Target, the Gsl2998 protein from Cyanophyceae: MATIHFEAEGTTAYVMDGTILRDAMLEKRIDLYKGMAKVLNCGGVGQCGTCIVDILSGIEHCSERTPVEDQKLRKKPATYRLACQTLVNGEVRVRSKP

Starting antibody Fv, numbered sequentially along each chain: VH: QVQLQESGAELVRPGASVKLSCKASGYDITLYSMNWVKQRPGQGLEWIGNILALSGRINYNQKFKDKATLTVDKSSNTAYIQLSSPTSEDSAVYYCTRDAEEGDYWGQGTTLTVSA VL: DIQLTQSPALMSASPGEKVTMTCSASSSVFDVYWYQQKPRSSPKPWIYLTSQLASGVPARFSGSGSGTSYSLTISSMEAEDAATYYCQQDSSDYTTFGGGTKLELK

Folding the sequences together gives this model.
């Protein structure tokens, strides 16, 4: 079981290990996208790079960064992830739209 | 504020392995890629490689993969480049640089002189 | 590997002249970065994301381009602009610099 704490929203999701972070956030109705990305995103396939989150704790419970993430987030701290590319396998604390 | 402080100038003989350092302050060195760049006197900039310590990922320019070894020491917040079997072709200024969205941070450069 | 070719390698300009230098990529890139370097100094970020001026860069500088063709323009040359300019592209696993354009005061 994975526990995802949403820092800004003050809520918690309880999901199965291996759950895609974007899916958990959408189920909890967490606002994933800034500005125009709300209408101009890739729908979770990783091509647009707009579903950015910061892993505040528990990064060891996240899947490894994908090549897409490495490229899109190369100028950001290494704790930044694309929610659509991140599998959660334990307790994590996340900040949406960092 | 972010600063990158490189080690002092080095004078070495050919073949004597050398290790140059880049101490970061103002941020955790493991959270961003650290790049190394070579510049020979009167020449352009050559990218040597980068290291992202949090993930353990290291990339080298193919030209330098048998010459340079990149490491990071988390406890001292310091990046290193080790040059094996230096020759006169390795005489250059070596810069460390950290990626940033609105402008990279650059160290002041370390001059390496390899003389017979 | 993406190669960047800067032209010209060397140029001169008198105060007040418009200066344009180019950076050509061997294949399409998303953005180009520019650096200014003066003797005995490290390169300074000058233009990021093709067209955005770094902090402290005079408004007479501009950058433009897309795909494989990029340029840096100085609308009116000043003595302090004499320097070598490098273009750069990067990805998570590889970075390429152009060979540089040395701009001298005529």
């Amino acid at each position: 079981m994975a526990t995802i704490h949403f820092e800004a929203e003050g809520t918690t999701a309880y999901v199965m290990d291996g759950t895609i972070l974007r899916d958990a956030m959408l189920e909890k109705r967490i606002d994933l996208y800034k500005g125009m990305a709300k209408v101009l995103n890739c729908g979770g396939v990783g091509q647009c790079g707009t579903c950015i989150v910061d892993i505040l704790s528990g990064i060891e419970h996240c899947s490894e960064r994908t090549p897409v993430e490495d490229q899109k987030l190369r100028k950001k701290p290494a704790t930044y992830r694309l929610a659509c590319q991140t599998l959660v396998n334990g307790e994590v604390r996340v900040r949406s739209k960092p | 504020q972010v600063q990158l402080q490189e080690s002092g100038a080095e004078l070495v003989r050919p073949g004597a392995s050398v290790k140059l350092s880049c101490k970061a302050s103002g941020y955790d060195i493991t959270l961003y890629s650290m790049n190394w760049v070579k510049q020979r006197p009167g020449q352009g900039l050559e990218w040597i490689g980068n290291i992202l310590a949090l993930s353990g990922r290291i990339n080298y320019n193919q030209k330098f993969k048998d010459k340079a070894t990149l490491t990071v020491d988390k406890s001292s917040n310091t990046a290193y480049i080790q040059l094996s079997s230096p020759t006169s072709e390795d005489s250059a200024v070596y810069y460390c640089t950290r990626d940033a969205e609105e402008g990279d941070y650059w160290g002041q450069g370390t001059t390496l002189t390899v003389s017979a | 590997d993406i190669q960047l070719t800067q032209s010209p390698a060397l140029m001169s300009a008198s105060p007040g002249e418009k200066v344009t230098m180019t950076c050509s990529a061997s294949s399409s890139v998303f953005d180009v970065y520019w650096y200014q370097q003066k003797p005995r100094s490290s390169p300074k970020p000058w233009i990021y994301l093709t067209s955005q001026l770094a902090s402290g860069v005079p408004a007479r500088f501009s950058g433009s381009g897309s795909g494989t063709s990029y340029s840096l323009t100085i609308s009116s040359m000043e003595a302090e602009d004499a320097a070598t300019y490098y273009c750069q592209q990067d990805s998570s696993d590889y970075t390429t610099f152009g060979g540089g354009t040395k701009l001298e005061l005529k």

All structures and outcomes here are computed rather than measured, so real binding may differ.

## Step 1: Heavy-chain 101

Q: What does heavy-chain Glu101Gln do in CDR-H3?

A: It is predicted to bind far worse than the starting design. Glu101 rests against target Lys75 and Lys76 and forms a salt bridge with Lys76. With glutamine, the complex cannot be modelled reliably. Since glutamine is similar in size but neutral, the negative charge probably matters.

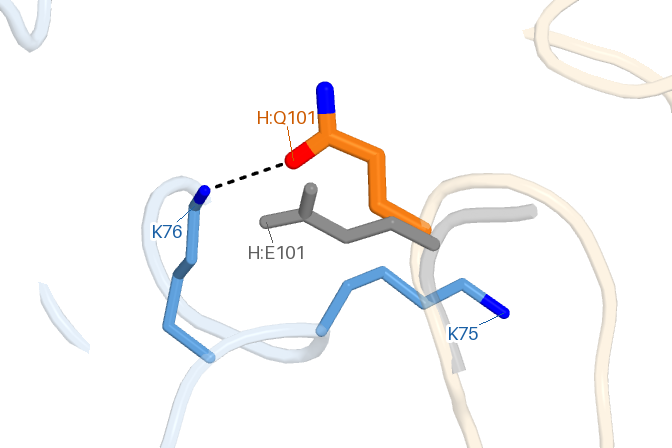
Heavy-chain Glu101Gln near target Lys75 and Lys76, with the old side chain gray, the new one orange and target residues blue. Dashes in these pictures mark polar contacts in a single prediction; a bond that most other predictions lack is treated as absent in the text.

## Step 2: Light-chain 92

Q: How does light-chain Ser92Glu fare in CDR-L3?

A: It underperforms in silico. Ser92 lies against target Asp70 and makes a backbone hydrogen bond with Gln71. The mutant has no dependable placement, so repulsion between glutamate and Asp70 is only a plausible explanation. The starting design remains the working design.

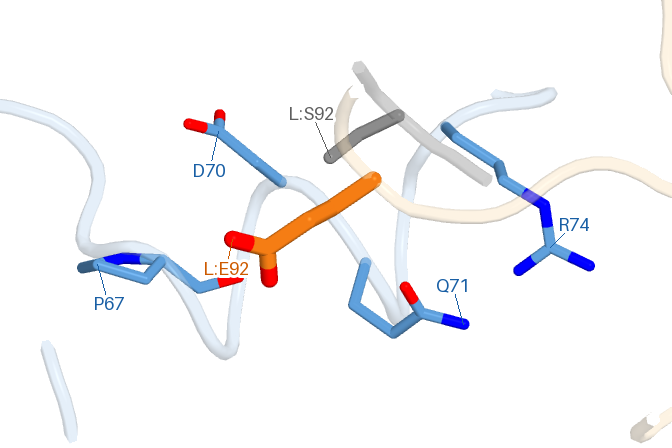
Light-chain Ser92Glu with target Pro67, Asp70, Gln71 and Arg74.

## Step 3: Light-chain 31

Q: What follows from light-chain Asp31Glu in CDR-L1?

A: The mutation is computed to be favorable and enters the working design. Asp31 has no consistent target contact, whereas Glu31 forms a salt bridge with target Arg74. The extra methylene presumably brings the same charge within reach. Meanwhile, heavy-chain Asp104 loses its salt bridge with target Lys75.

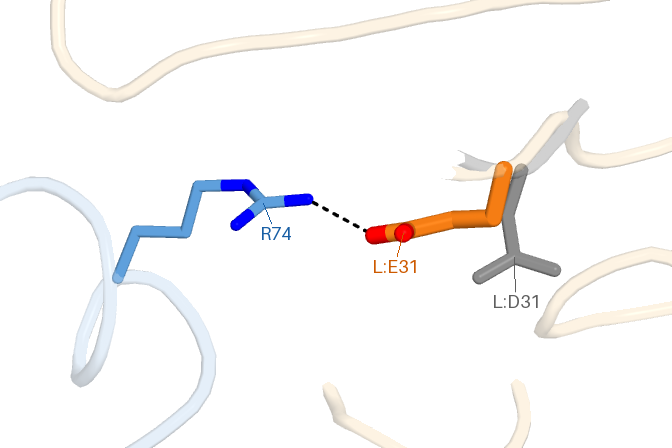
Light-chain Asp31Glu with target Arg74.

## Step 4: Heavy-chain 32 and 100

Q: What is the effect of heavy-chain Tyr32Asn + Ala100Gln?

A: The pair is predicted to be deleterious and is dropped. In CDR-H1, Tyr32 sits against target Lys76 and Pro77, which the smaller asparagine only grazes. Position 100, in CDR-H3, merely brushes target Lys75 with either residue. Losing the ring's broad surface is the likelier cause, though neither mutation is tested alone.

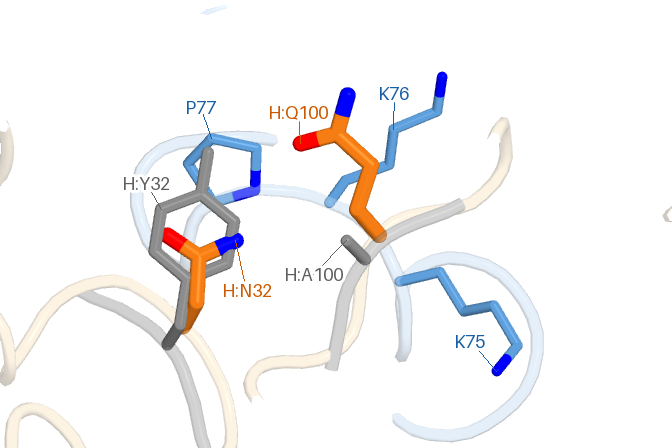
Heavy-chain Tyr32Asn + Ala100Gln with target Lys75, Lys76 and Pro77.

## Step 5: Heavy-chain 33 and 55

Q: How does heavy-chain Ser33Tyr + Ser55Leu compare with the working design?

A: It outperforms it in silico, and both mutations are kept. Neither serine engages the target consistently. Tyr33, in CDR-H1, hydrogen-bonds to target Asp70 and lies against Arg74, while Leu55, in CDR-H2, meets target Arg65 and Ala78. Heavy-chain Asp104 also regains its bridge to target Lys75. Both larger side chains seem to fill unused space, so the credit cannot be divided.

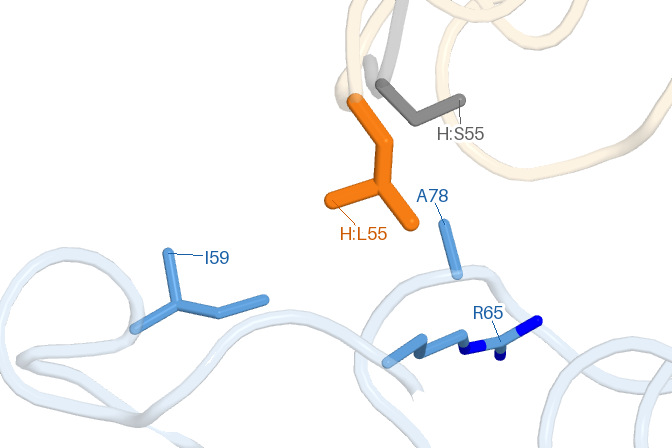
Heavy-chain Ser55Leu with target Ile59, Arg65 and Ala78.

## Step 6: Heavy-chain 33 and 35

Q: What happens with heavy-chain Tyr33Phe + Asn35Phe in CDR-H1?

A: This variant is predicted to bind worse and is set aside. Phe33 touches target Asp70 and Arg74 but lacks the hydroxyl that bonded to Asp70. Phe35 reaches Arg74, where Asn35 had no stable contact. Target Lys75 loses its salt bridges with heavy-chain Asp104 and light-chain Asp90, and its contact with light-chain Tyr33. The added nonpolar contact apparently cannot offset these losses.

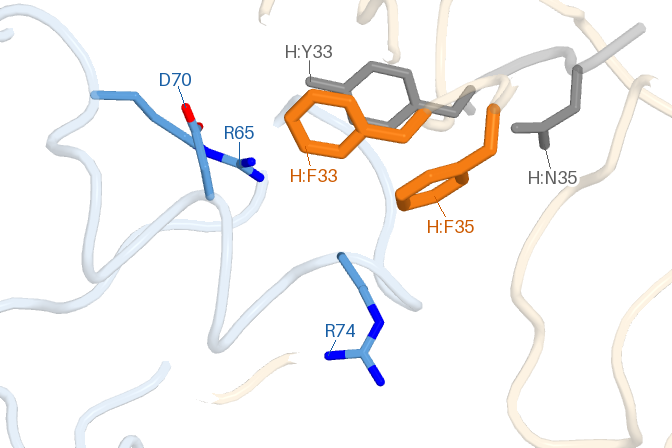
Heavy-chain Tyr33Phe + Asn35Phe with target Arg65, Asp70 and Arg74.

## Step 7: CDR-H2 and CDR-L3

Q: What comes of heavy-chain Leu54Ile + light-chain Ser91Glu + light-chain Asp93Gln?

A: The set is computed to be strongly unfavorable and is not kept. Ile54 hardly reaches target Ala78, which Leu54 covered, and heavy-chain Leu55 loses Ala78 too. Glu91 gains a backbone hydrogen bond with target Gln71, while Gln93 only skims Asp70 and Arg74. Light-chain Asp90 loses its bridge to target Arg74, and light-chain Ser92 leaves Asp70. Both loops loosen, so no single mutation can be blamed.

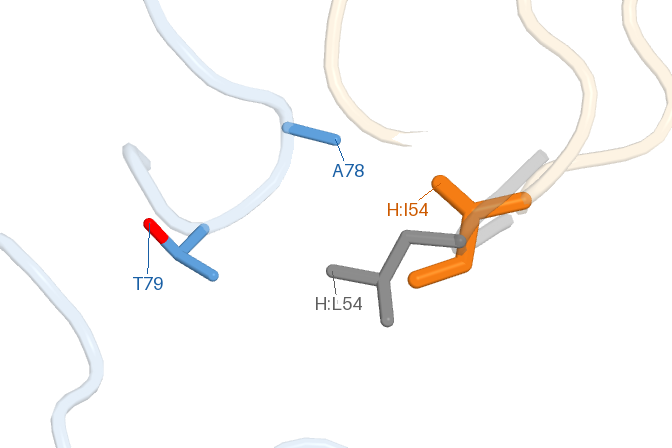
Heavy-chain Leu54Ile with target Ala78 and Thr79.

## Step 8: CDR-H3, CDR-L1 and CDR-L3

Q: Where does heavy-chain Asp99Glu + light-chain Phe30Asp + light-chain Ser92Ala lead?

A: It is predicted to be neutral, and the working design stands. Glu99 bridges to target Arg74 and leans on Lys75, both of which Asp99 only grazes at this stage. Asp30 brushes target Gln71, and Ala92 keeps the Asp70 contact but loses the bond with Gln71. Target Lys75 gains a hydrogen bond from light-chain Tyr33 and loses heavy-chain Asp104. Gains and losses may cancel.

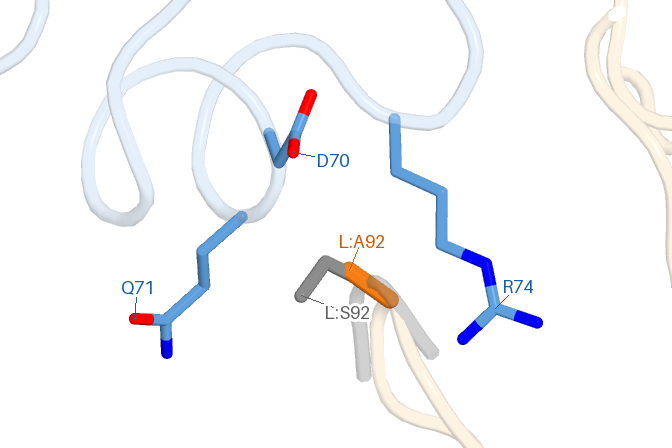
Light-chain Ser92Ala with target Asp70, Gln71 and Arg74.

## Step 9: Heavy-chain 100

Q: What does heavy-chain Ala100Trp change?

A: Predicted binding stays about the same, and alanine is retained. Even tryptophan makes only glancing contact with target Lys75, suggesting that this side chain points away from the interface. That tolerance supports suspecting Tyr32Asn in step 4.

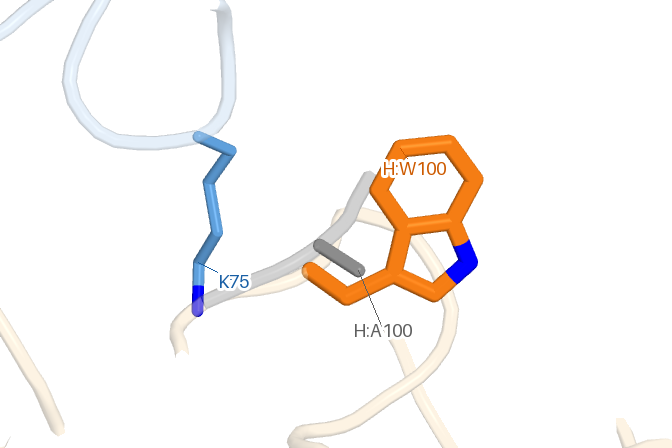
Heavy-chain Ala100Trp with target Lys75.

## Step 10: Light-chain 90, 92 and 93

Q: How does light-chain Asp90Phe + Ser92Ala + Asp93Ser fare?

A: The trio is predicted to be beneficial and joins the working design. Phe90 gives up salt bridges with target Arg74 and Lys75, but lies against both and against Gln71, with which it makes a backbone hydrogen bond. Ala92 has backbone bonds with Gln71 and Arg74. Ser93, replacing an unengaged aspartate, hydrogen-bonds to Asp70 and makes a backbone bond with Arg74. Heavy-chain Asp99 also settles against target Arg74.

Long target side chains offer hydrocarbon surface as well as polar tips, which may suit the ring. Removing an acid near target Asp70 may also help.

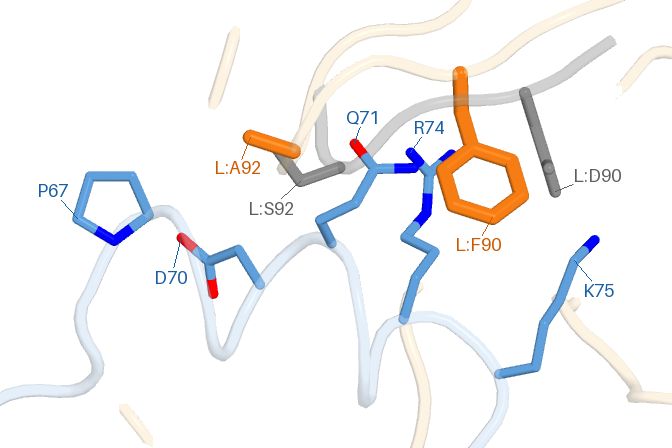
Light-chain Asp90Phe + Ser92Ala with target Pro67, Asp70, Gln71, Arg74 and Lys75.

## Step 11: Heavy-chain 31, 50 and 100

Q: What results from heavy-chain Leu31Gln + Asn50His + Ala100Leu?

A: The variant underperforms in silico and is discarded. Gln31 preserves the backbone-to-backbone bond with target Ala78, and Leu100 remains peripheral. His50, in CDR-H2, contacts and hydrogen-bonds to target Arg74, which Asn50 hardly reached. Despite some new backbone bonds elsewhere, heavy-chain Asp99 stops lying against Arg74, and heavy-chain Tyr32 and light-chain Tyr33 leave target Lys75. Histidine may displace existing partners, though its effect is not isolated.

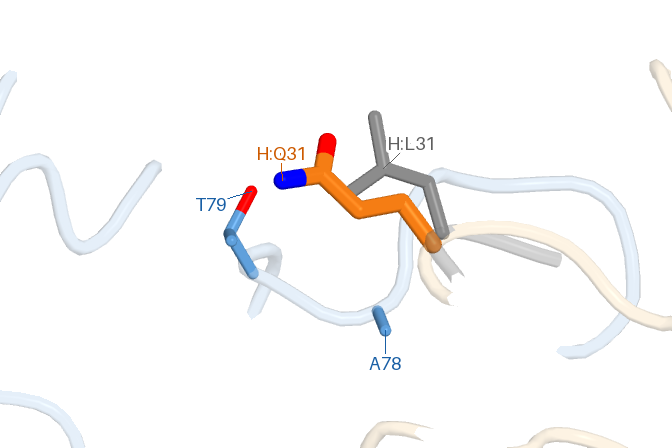
Heavy-chain Leu31Gln with target Ala78 and Thr79.

## Step 12: Light-chain 90

Q: What is the outcome of light-chain Phe90Gly?

A: Glycine is predicted to bind worse, so Phe90 stays. The ring's contacts with target Gln71, Arg74 and Lys75 vanish, and the backbone bond shifts from Gln71 to Arg74. That arginine also loses contacts with heavy-chain Tyr33, Asn35 and Asp99. This single mutation suggests that the ring both supplies surface and positions Arg74 for the heavy chain.

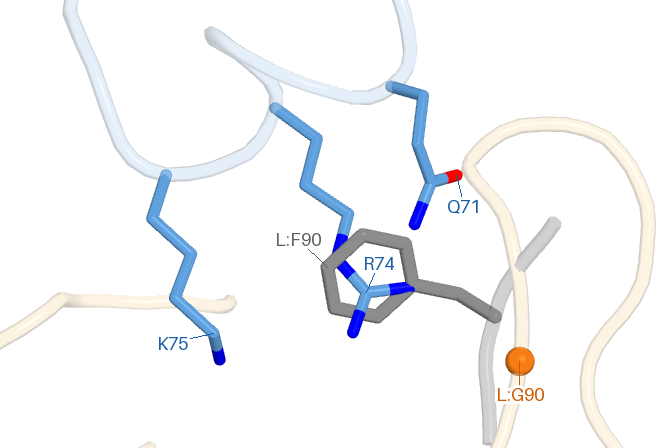
Light-chain Phe90Gly with target Gln71, Arg74 and Lys75.

## Step 13: Heavy-chain 31, 32 and 54

Q: How does heavy-chain Leu31Val + Tyr32Phe + Leu54Thr perform?

A: It is computed to be unfavorable and is not adopted. Val31 keeps the backbone bond with target Ala78, and Thr54 still touches that residue. Phe32 holds target Lys76 and Pro77 but loses Lys75. Light-chain contacts reshuffle, with Phe90 leaving target Gln71, and Ala92 and Ser93 losing backbone bonds with Arg74. These modest shifts do not single out a cause.

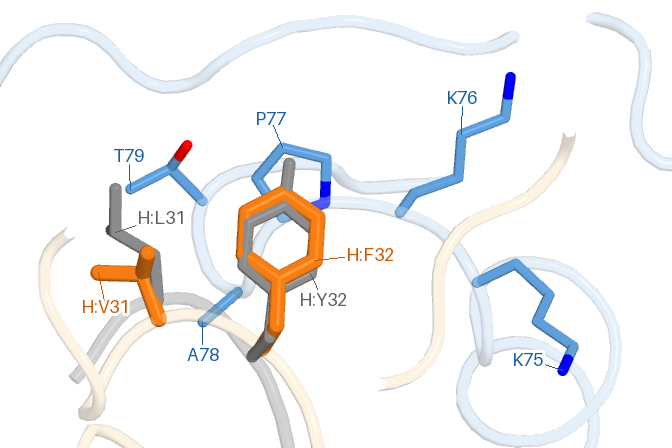
Heavy-chain Tyr32Phe + Leu31Val with target Lys75, Lys76, Pro77, Ala78 and Thr79.

## Step 14: Heavy-chain 99 and light-chain 91

Q: What does heavy-chain Asp99Glu + light-chain Ser91Gly do?

A: The pair performs on a par with the working design in silico and is not kept. Asp99 by now bridges to both target Arg74 and Lys75, and glutamate does the same. Gly91 adds a backbone bond with Arg74, while light-chain Phe90 and Ala92 lose contacts with target Gln71. Either acid seems able to serve at position 99.

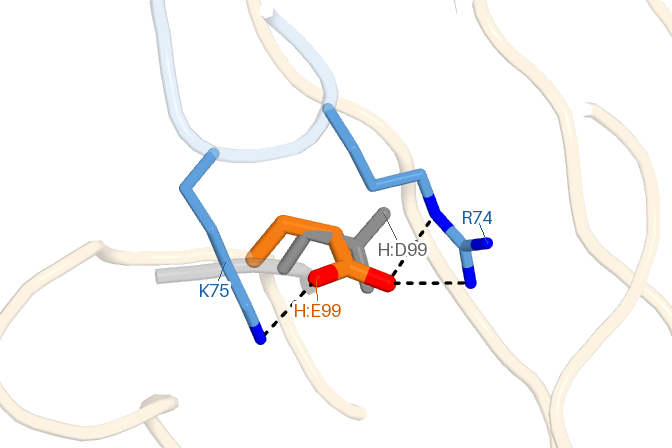
Heavy-chain Asp99Glu with target Arg74 and Lys75.

## Step 15: Heavy-chain 31, 54 and 55

Q: What follows from heavy-chain Leu31Met + Leu54Ile + Leu55Val?

A: The set is predicted to bind much worse and is dropped. Met31 keeps the bond with target Ala78 and adds contact with Thr79. However, Ile54 again only skims Ala78, and Val55 loses Leu55's contacts with target Ile59, Arg65 and Ala78. Heavy-chain Arg57 also comes close to the like-charged target Arg65. Side chains that branch next to the backbone may fit this patch less well than leucine.

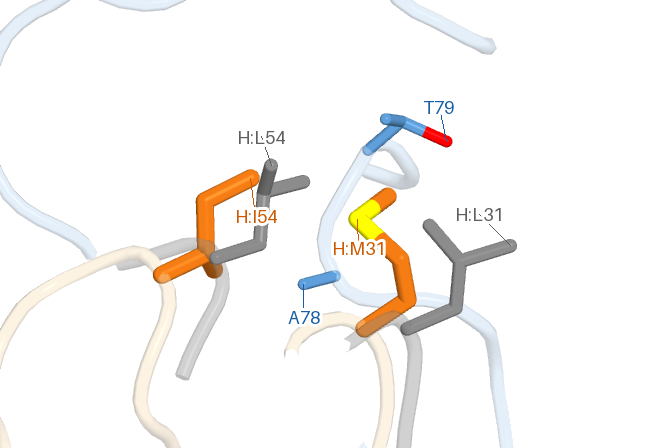
Heavy-chain Leu31Met + Leu54Ile with target Ala78 and Thr79.

## Step 16: Heavy-chain 58 and 99

Q: What is the effect of heavy-chain Ile58Leu + Asp99Glu?

A: It is predicted to be neutral, leaving the working design unchanged. Position 58, in CDR-H2, has no lasting target contact with either residue. Glu99 still lies against target Arg74 and Lys75, though it bridges only to Lys75. As in steps 8 and 14, the longer acid appears tolerated without a clear gain.

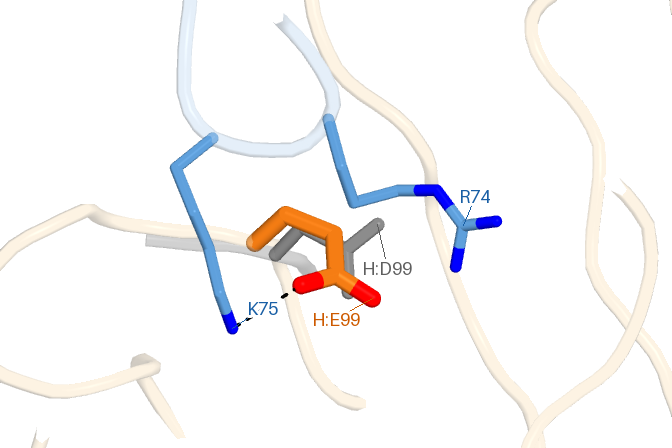
Heavy-chain Asp99Glu with target Arg74 and Lys75.

## Step 17: Heavy-chain 99, light-chain 91 and 92

Q: How does heavy-chain Asp99Trp + light-chain Ser91Ala + light-chain Ala92Arg fare?

A: The combination is predicted to be deleterious and is not kept. Trp99 touches target Arg74 but forfeits the salt bridges with Arg74 and Lys75. Position 91 still only brushes target Gln71. Arg92 reaches Pro67 and keeps the backbone bond with Gln71, but loses the one with Arg74. Target Arg74 trades heavy-chain Tyr33 and Asn35 for light-chain Glu31 and Tyr33. Losing the acid is a plausible cause, though it is not tested alone.

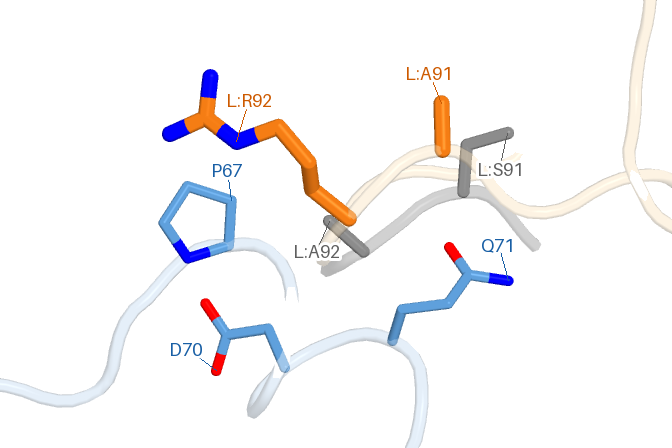
Light-chain Ala92Arg + Ser91Ala with target Pro67, Asp70 and Gln71.

## The final design

The best design is the working design from step 10. It carries heavy-chain Ser33Tyr + Ser55Leu and light-chain Asp31Glu + Asp90Phe + Ser92Ala + Asp93Ser. It is predicted to bind far better than the start, with a confidently modelled interface.

Final sequence: VH: QVQLQESGAELVRPGASVKLSCKASGYDITLYYMNWVKQRPGQGLEWIGNILALLGRINYNQKFKDKATLTVDKSSNTAYIQLSSPTSEDSAVYYCTRDAEEGDYWGQGTTLTVSA VL: DIQLTQSPALMSASPGEKVTMTCSASSSVFEVYWYQQKPRSSPKPWIYLTSQLASGVPARFSGSGSGTSYSLTISSMEAEDAATYYCQQFSASYTTFGGGTKLELK

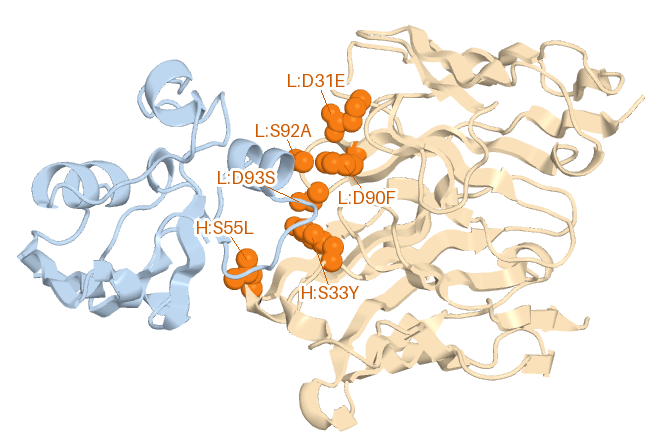
The whole final complex, with the target pale blue, the binder pale orange and side chains that differ from the start as orange spheres.

## What this target wants

Around target Arg74, Lys75 and Lys76, the predictions favor acids together with aromatic rings. Heavy-chain Glu101, Asp104 and either Asp or Glu at 99 supply the charge. Heavy-chain Tyr32 and Tyr33 and light-chain Tyr33 and Phe90 lie along the basic side chains. Light-chain Glu31 is favorable when introduced, although its salt bridge is absent from the final model.

At target Ile59, Arg65 and Ala78, the predictions favor leucines at heavy-chain 54 and 55. Heavy-chain 31 holds Ala78 through its backbone. Near target Asp70 and Gln71, they favor small, uncharged residues at light-chain 92 and 93, while heavy-chain Arg57 pairs with Asp70.

The clearest things to avoid are neutralizing heavy-chain Glu101, placing glutamate at light-chain 92 and removing the ring at light-chain 90. Combined mutations also argue, less directly, against replacing the CDR-H1 tyrosines, the leucines at heavy-chain 54 and 55, or the acid at heavy-chain 99. Extra bulk at heavy-chain 100 brings no predicted gain.